# Side-chain edits to an antibody Fv against a spider condensin-2 subunit

An asparagine in a target loop, just ahead of a strand, was hydrogen-bonded by both antibody chains in the starting design. The target was a condensin-2 complex subunit H2 C-terminal domain-containing protein from Araneoidea. Nothing was measured in a laboratory; every structure and outcome was computed.

Target sequence: MPGLLKNSEREPFEVHVYGNRIIKYFTDNNKNMISFAEFCEGKEHWETCRYFFACLHLAASDKVGISTIKKADGTDVLLLTLLSKD

Starting Fv: VH: QVQLVQSGAEVKKPGSSVKVSCKASGYTFTDYGIHWVRQAPGQGLEWIGVIYPEEDATAYNQKFKGRATITADKSTSTAYMELSSLRSEDTAVYYCARPGSSSKYDGGNFDVWGQGTLVTVSS VL: QIQLTQSPSSLSASVGDRVTITCSASSSVISLYWYQQKPGKAPKAWIYKTSNLESGVPSRFSGSGSGTDYTLTISSLQPEDFATYYCQQAYQHPYTFGGGTKVEIK

Structure prediction before any mutation:
């Protein structure tokens, strides 16, 4: 368990808060397309899972597009495209 | 000085392949995608695809999937675009281009272009 | 994929005229890019992210728009502005360009 926060020590999960942080990252850094891995760099696994769910929520509301590019080894890079700033 | 220098003009027969090179200099090659765009004579611009050299990752316009292969050699800072099964309608100037903005994946501001490579496919 | 429709495909105008070029996207994009191309040359980045002029672009050029509808405007046309102008989206793959607008000086 070293290096992981217990669930009770974690920030409460609010999907719109996590989604807004993703949108803010695009706008603060003046970016239209990012990789999910770059956004999540340095985050704990439980944070990454929450942000992935927030991405799906943003995609369902047409705020973010989700796409992939393919590495030579056959694995994918997950890309996020900003569709709406609001 | 950021620069993209392409290989010279090519004359090809239908059914053959062409491989165009694009040597980058003046910046960290792995920090940016290299995009390929073509322009048939008297026509507009058409995006072929991209390579991201750090990840060795590619994406293609579906029109060219199966015929176009984009590769990169990090050791020489050179990208390549190979187009197979050439037809007369593949006659065009082929450009490599790099975005100028702060993000590797933001590809909309192509402010560095190669000089272009004319590929002529004659029957 | 996102289709970009430029209008007009060509125009002739006098020095000093105000010129407007439109670019319409088949679906909403966040921003648009413009290129100037002169015969025999590679395209040059001209306007990025809808309204930002590239370094060295004269202030008579401007860009505007949102959603699906974007414009490039030249407030007072000069002889050196003879060129073809292309809009571009880089919102999603495949990246696409408009068909171009050829600007000729009368």
């Amino acid at each position: 368990m070293p290096g992981l926060l217990k669930n009770s020590e974690r920030e409460p999960f609010e999907v719109h808060v996590y989604g807004n942080r993703i949108i803010k990252y695009f706008t603060d850094n003046n970016k239209n397309m990012i990789s999910f891995a770059e956004f999540c760099e340095g985050k704990e696994h439980w944070e990454t899972c929450r942000y992935f769910f927030a991405c799906l929520h943003l995609a369902a509301s047409d705020k973010v597009g989700i796409s992939t590019i393919k590495k030579a080894d056959g694995t994918d890079v997950l890309l996020l495209t900003l569709l709406s700033k609001d | 000085q950021v620069q993209l220098v392409q290989s010279g003009a090519e004359v090809k027969k239908p059914g053959s392949s062409v491989k165009v090179s694009c040597k980058a200099s003046g910046y960290t090659f792995t920090d940016y995608g290299i995009h390929w765009v073509r322009q048939a004579p008297g026509q507009g611009l058409e995006w072929i695809g991209v390579i991201y050299p750090e990840e060795d990752a590619t994406a293609y316009n579906q029109k060219f999937k199966g015929r176009a292969t984009i590769t990169a050699d990090k050791s020489t800072s050179t990208a390549y675009m190979e187009l197979s099964s050439l037809r007369s309608e593949d006659t065009a100037v082929y450009y490599c281009a790099r975005p100028g903005s702060s993000s590797k994946y933001d590809g909309g501001n192509f402010d560095v272009w190669g000089q272009g490579t004319l590929v002529t496919v004659s029957s | 994929q996102i289709q970009l429709t430029q209008s007009p495909s060509s125009l002739s105008a006098s020095v000093g005229d105000r010129v407007t070029i439109t670019c319409s996207a088949s679906s909403s994009v966040i921003s648009l890019y413009w290129y100037q191309q002169k015969p025999g040359k590679a395209p040059k980045a001209w306007i990025y992210k809808t309204s930002n002029l590239e370094s060295g672009v004269p202030s008579r050029f401007s860009g505007s728009g949102s959603g699906t509808d974007y414009t490039l405007t030249i407030s007072s046309l000069q002889p050196e502005d003879f060129a073809t102008y292309y809009c571009q989206q880089a919102y999603q793959h495949p990246y696409t360009f408009g068909g171009g607008t050829k600007v000729e000086i009368k």

Binder residues carry the prefix H: (heavy chain) or L: (light chain), and unprefixed residues belong to the target. Numbering is sequential along each chain. Each edit was compared with the baseline, the best design up to that point.

## Trial 1: H:A57F

Relative to the baseline, H:A57F was predicted to bind worse and was dropped. In CDR-H2, H:Ala57 rested against the strand residues Ile69 and Lys71. The variant could not be placed reliably, so its contacts were unknown, but a phenyl ring may have been too bulky for a space that suited a methyl group.

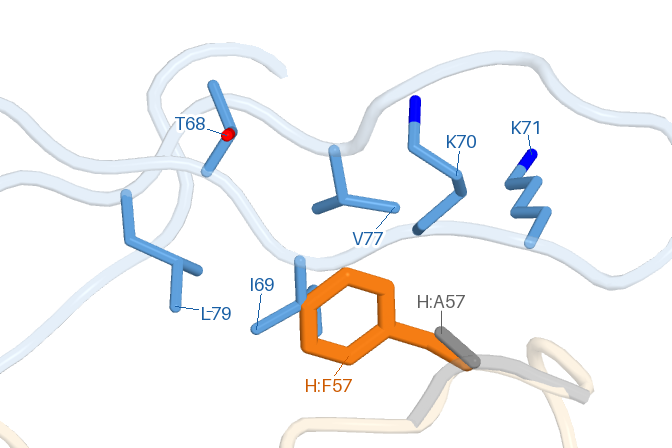
H:A57F overlaid on the baseline pose near Ile69 and Lys71, with the old side chain gray, the new one orange and target residues blue. Here and below, any dashes link polar atoms that lie close in one sampled model; a bond that most other predictions lack is treated as absent in the text.

## Trial 2: L:I30V

The modelled interaction of the L:I30V variant kept about the strength of the baseline, which stayed in place. L:Ile30 in CDR-L1 lay against the loop residues Leu82, Ser84 and Lys85. The shorter valine met Leu83 instead, and H:Asp106 lost its packing against Asn32. The new hydrophobic contact may have offset the losses.

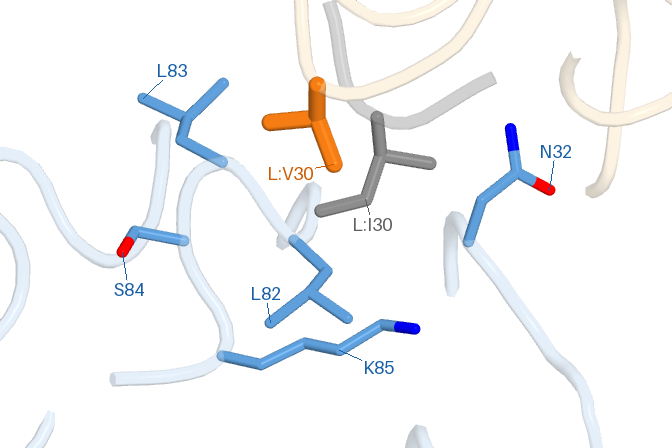
L:I30V beside Leu82, Leu83, Ser84 and Lys85.

## Trial 3: L:Y33P

In the computed complex, the L:Y33P variant bound about as favorably as the baseline and was not adopted. L:Tyr33 in CDR-L1 had hydrogen-bonded to Asn32, whereas proline made no lasting target contact. That particular bond therefore appeared dispensable.

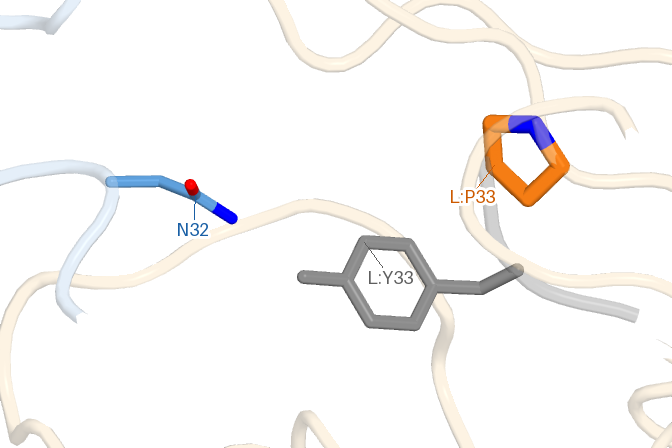
L:Y33P beside Asn32.

## Trial 4: H:Y105T

The binding prediction for H:Y105T was a loss, and tyrosine was retained. H:Tyr105 in CDR-H3 covered a strand surface formed by Met33, Ile34, Ser35 and Leu79. No dependable arrangement emerged for the variant; threonine was probably too short to cover this largely nonpolar patch.

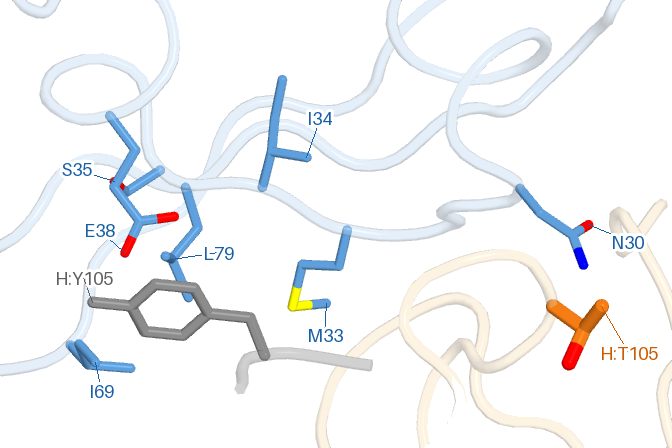
H:Y105T overlaid on the baseline pose near Met33, Ile34, Ser35 and Leu79.

## Trial 5: H:E55R

Compared with the baseline, H:E55R was expected to bind worse and was set aside. H:Glu55 in CDR-H2 lay against Lys71. Arginine would bring a positive charge toward that lysine, although the variant's uncertain placement left repulsion only a possible explanation.

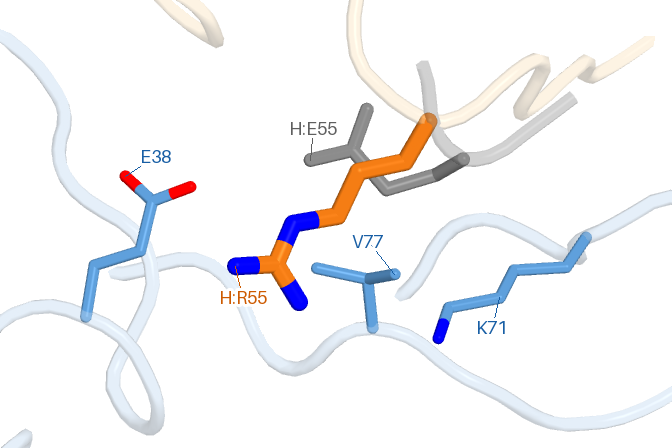
H:E55R with Glu38, Lys71 and Val77.

## Trial 6: H:Y105W

The modelled interaction of the H:Y105W variant gained strength, and this design became the baseline. Tryptophan preserved the tyrosine's contacts with Met33, Ile34, Ser35 and Leu79 and also reached Ile69 and Val77. Elsewhere, packing was lost between H:Glu55 and Lys71, L:Ile30 and Ser84, and L:Lys49 and Asn30. Broader hydrophobic coverage by the indole apparently outweighed those losses.

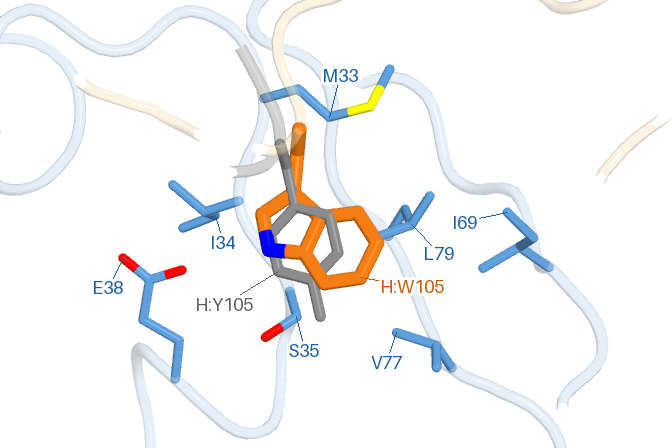
H:Y105W among Met33, Ile34, Ser35, Ile69, Val77 and Leu79.

## Trial 7: L:Y91E

In the computed complex, the L:Y91E variant bound more favorably than the baseline, and the edit was carried forward with H:Y105W. L:Tyr91 in CDR-L3 had by then rested on Thr81 alone. Glutamate lay against Leu83 instead, and L:Ser31 gained a hydrogen bond to Asn32. The benefit may have been indirect, since the new carboxylate formed no salt bridge with the target.

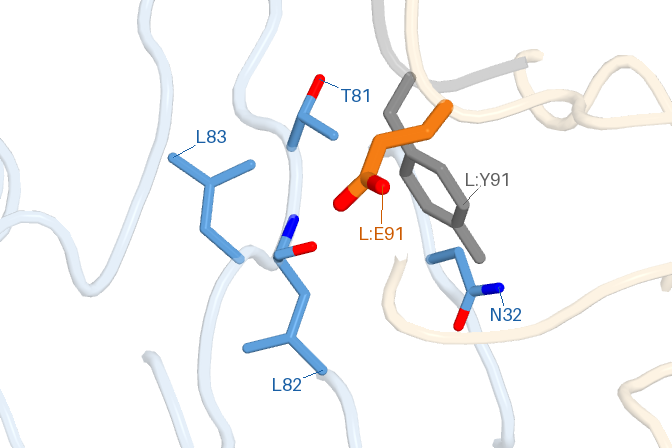
L:Y91E with Asn32, Thr81, Leu82 and Leu83.

## Trial 8: L:S31H

The binding prediction for L:S31H was a loss, leaving the baseline unchanged. L:Ser31 in CDR-L1 hydrogen-bonded to Asn32, but histidine found no stable partner on the target. Its larger ring probably could not match the geometry of a short polar side chain.

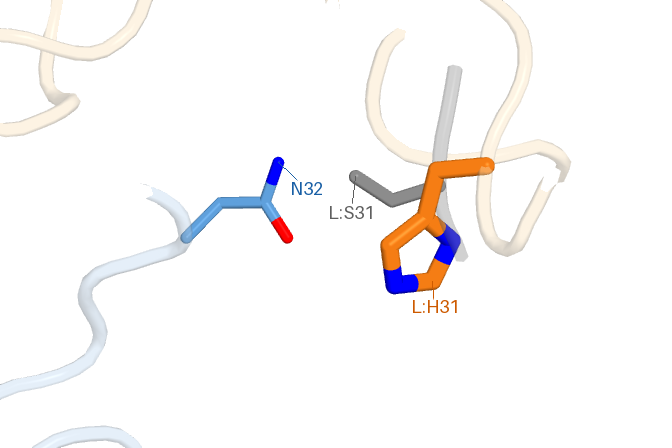
L:S31H beside Asn32.

## Trial 9: H:D106Y

Relative to the baseline, H:D106Y was predicted to bind far worse and was discarded. H:Asp106 in CDR-H3 sat against Asn32 and hydrogen-bonded to the backbone of Asn32 and Met33. The variant had no well-defined position on the target. A compact carboxylate readily accepts hydrogen bonds from backbone amides, a role that bulky tyrosine was unlikely to fill.

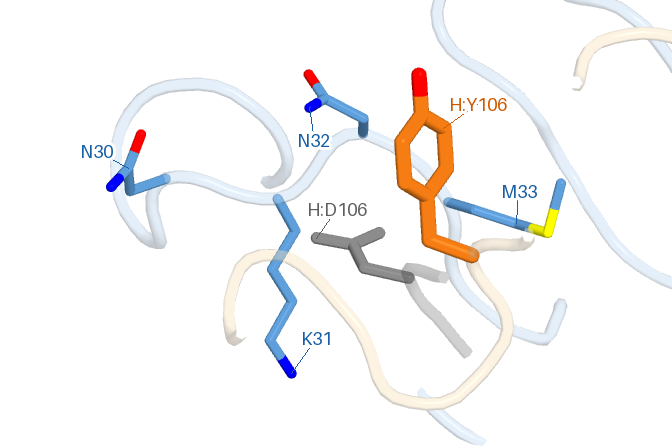
H:D106Y with Asn30, Lys31, Asn32 and Met33.

## Trial 10: L:K49Y

The modelled interaction of the L:K49Y variant lost much strength against the baseline, so lysine stayed. In this baseline, L:Lys49 in CDR-L2 lay against Asn30 and hydrogen-bonded to both its side chain and backbone. Tyrosine kept the backbone bond and touched Asn30 and Asn32, but the side-chain bond disappeared, as did the bond from L:Ser31 to Asn32. Aromatic packing seemed a poor substitute for polar pairing at this loop.

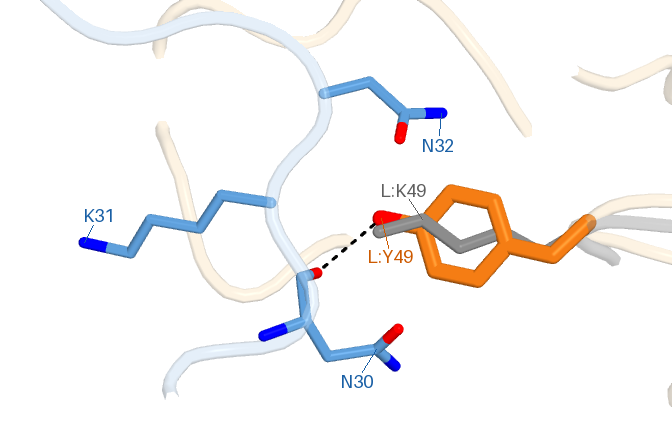
L:K49Y beside Asn30, Lys31 and Asn32.

## Trial 11: H:W105S

In the computed complex, the H:W105S variant bound far less favorably than the baseline and was rejected. H:Trp105 had spanned the patch from Met33 and Ile34 to Ile69, Val77 and Leu79. The variant could not be positioned with confidence, but serine, like threonine, presumably left that surface uncovered.

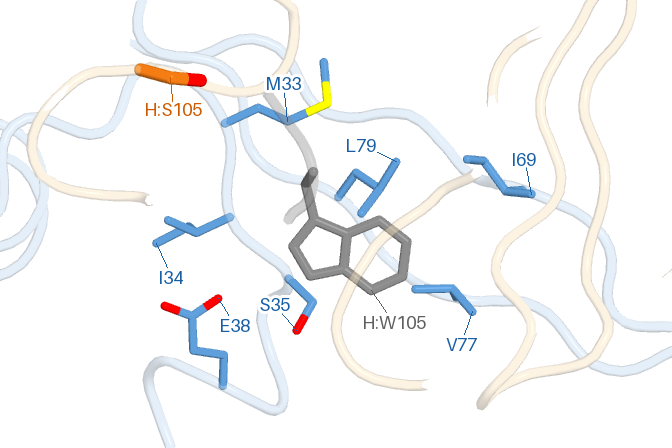
H:W105S overlaid on the baseline pose near Met33, Ile34, Ile69, Val77 and Leu79.

## Trial 12: L:I30V

The binding prediction for L:I30V, now on the H:Y105W + L:Y91E baseline, was a loss, and isoleucine remained. Valine again met Leu83, giving up the isoleucine's contacts with Leu82 and Lys85. A similar exchange had been neutral in trial 2, and the contacts did not clearly explain the difference.

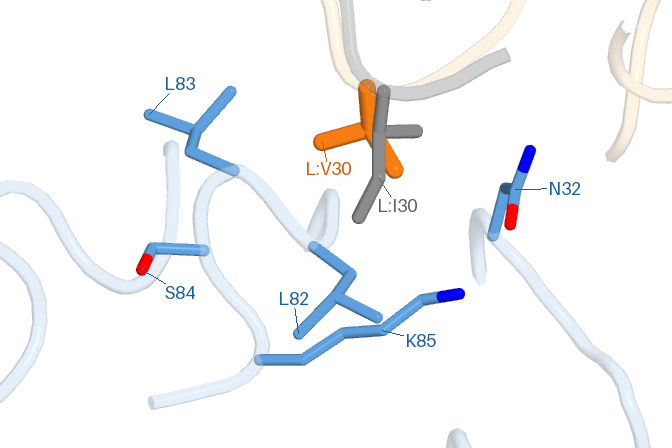
L:I30V with Leu82, Leu83 and Lys85.

## Trial 13: H:E55Q

Compared with the baseline, H:E55Q was expected to bind far worse and was not kept. H:Glu55 lay against Lys71 and Val77 at this stage, whereas glutamine only grazed Lys71. H:Trp105 gained a hydrogen bond to Glu38, but H:Asp56 lost its packing with Ala72, L:Ile30 its packing with Lys85, and L:Ser31 its bond to Asn32. Glutamine resembles glutamate in size, so this result and the arginine trial suggested that negative charge mattered, although no salt bridge was seen.

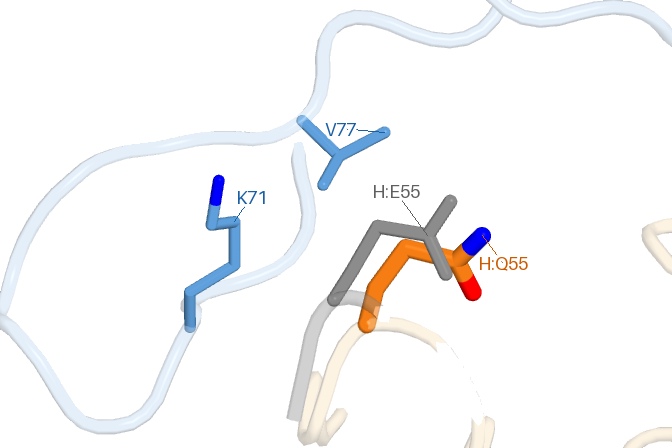
H:E55Q beside Lys71 and Val77.

## Trial 14: L:S31D

The modelled interaction of the L:S31D variant gained strength over the baseline, and the edit was adopted. Aspartate preserved the serine's hydrogen bond to Asn32 and added a salt bridge with Lys85. Unlike histidine, it apparently had the size and charge to engage both target loops.

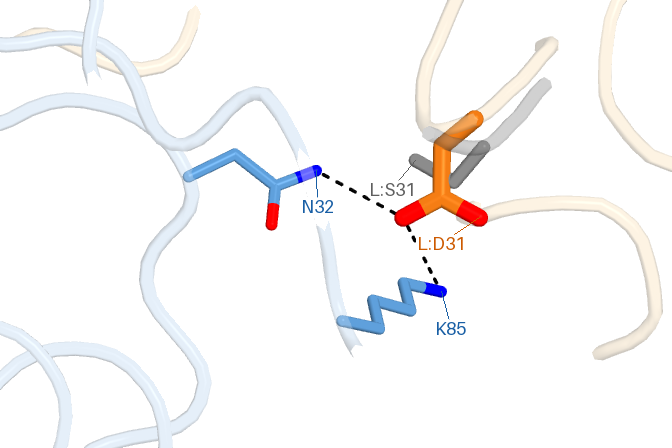
L:S31D with Asn32 and Lys85.

## Trial 15: H:S102A

In the computed complex, the H:S102A variant bound about as favorably as the baseline, which was retained. Serine and alanine at this CDR-H3 position both only brushed Asn29, Asn30 and Lys31, so the hydroxyl probably contributed little.

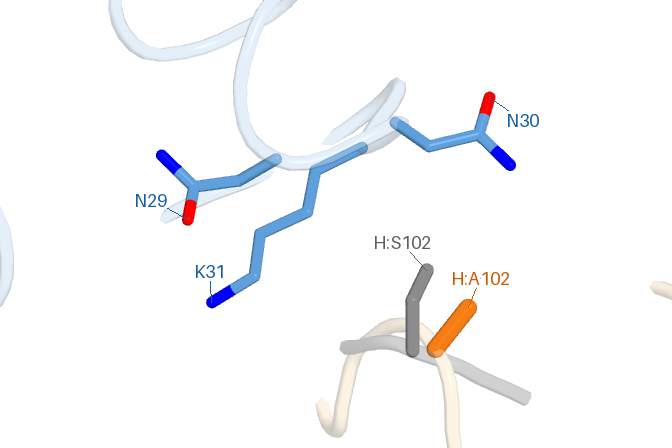
H:S102A near Asn29, Asn30 and Lys31.

## H:Y105W + L:Y91E + L:S31D

The best design combined these three edits. It was predicted to bind far better than the start, with a confidently modelled interface.

Final Fv: VH: QVQLVQSGAEVKKPGSSVKVSCKASGYTFTDYGIHWVRQAPGQGLEWIGVIYPEEDATAYNQKFKGRATITADKSTSTAYMELSSLRSEDTAVYYCARPGSSSKWDGGNFDVWGQGTLVTVSS VL: QIQLTQSPSSLSASVGDRVTITCSASSSVIDLYWYQQKPGKAPKAWIYKTSNLESGVPSRFSGSGSGTDYTLTISSLQPEDFATYYCQQAEQHPYTFGGGTKVEIK

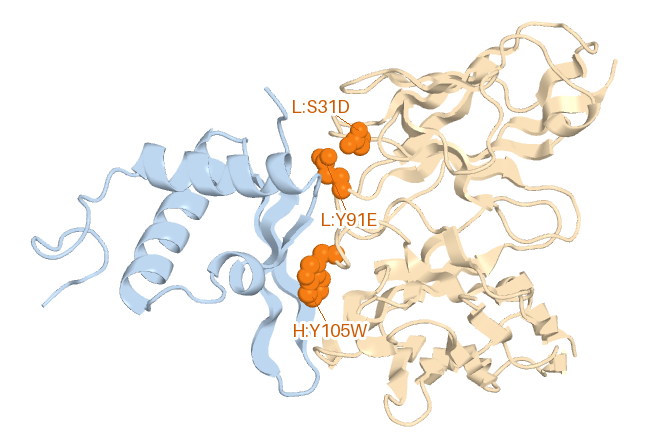
The final complex, with the target pale blue, the binder pale orange and the side chains changed by H:Y105W + L:Y91E + L:S31D as orange spheres.

## What the predictions favored

On the target's strands, the predictions favored a large aromatic residue at H:105, with tryptophan ahead of tyrosine. Nearby, they preferred a small residue at H:57 and glutamate at H:55. H:Asp56 and H:Thr58 paired their backbones with those of Ala72 and Lys70, respectively, but were never edited.

At the loops, they favored polar partners: aspartate at H:106 for the backbone of Asn32 and Met33, lysine at L:49 for Asn30, and aspartate at L:31 for Asn32 and Lys85. Glutamate was preferred to tyrosine at L:91, and isoleucine was the safer choice at L:30. L:33 and H:102 each tolerated the one substitution tried.

The predictions argued against small polar residues at H:105, removal of the acid at H:55, and bulky rings at H:57, H:106, L:31 or L:49.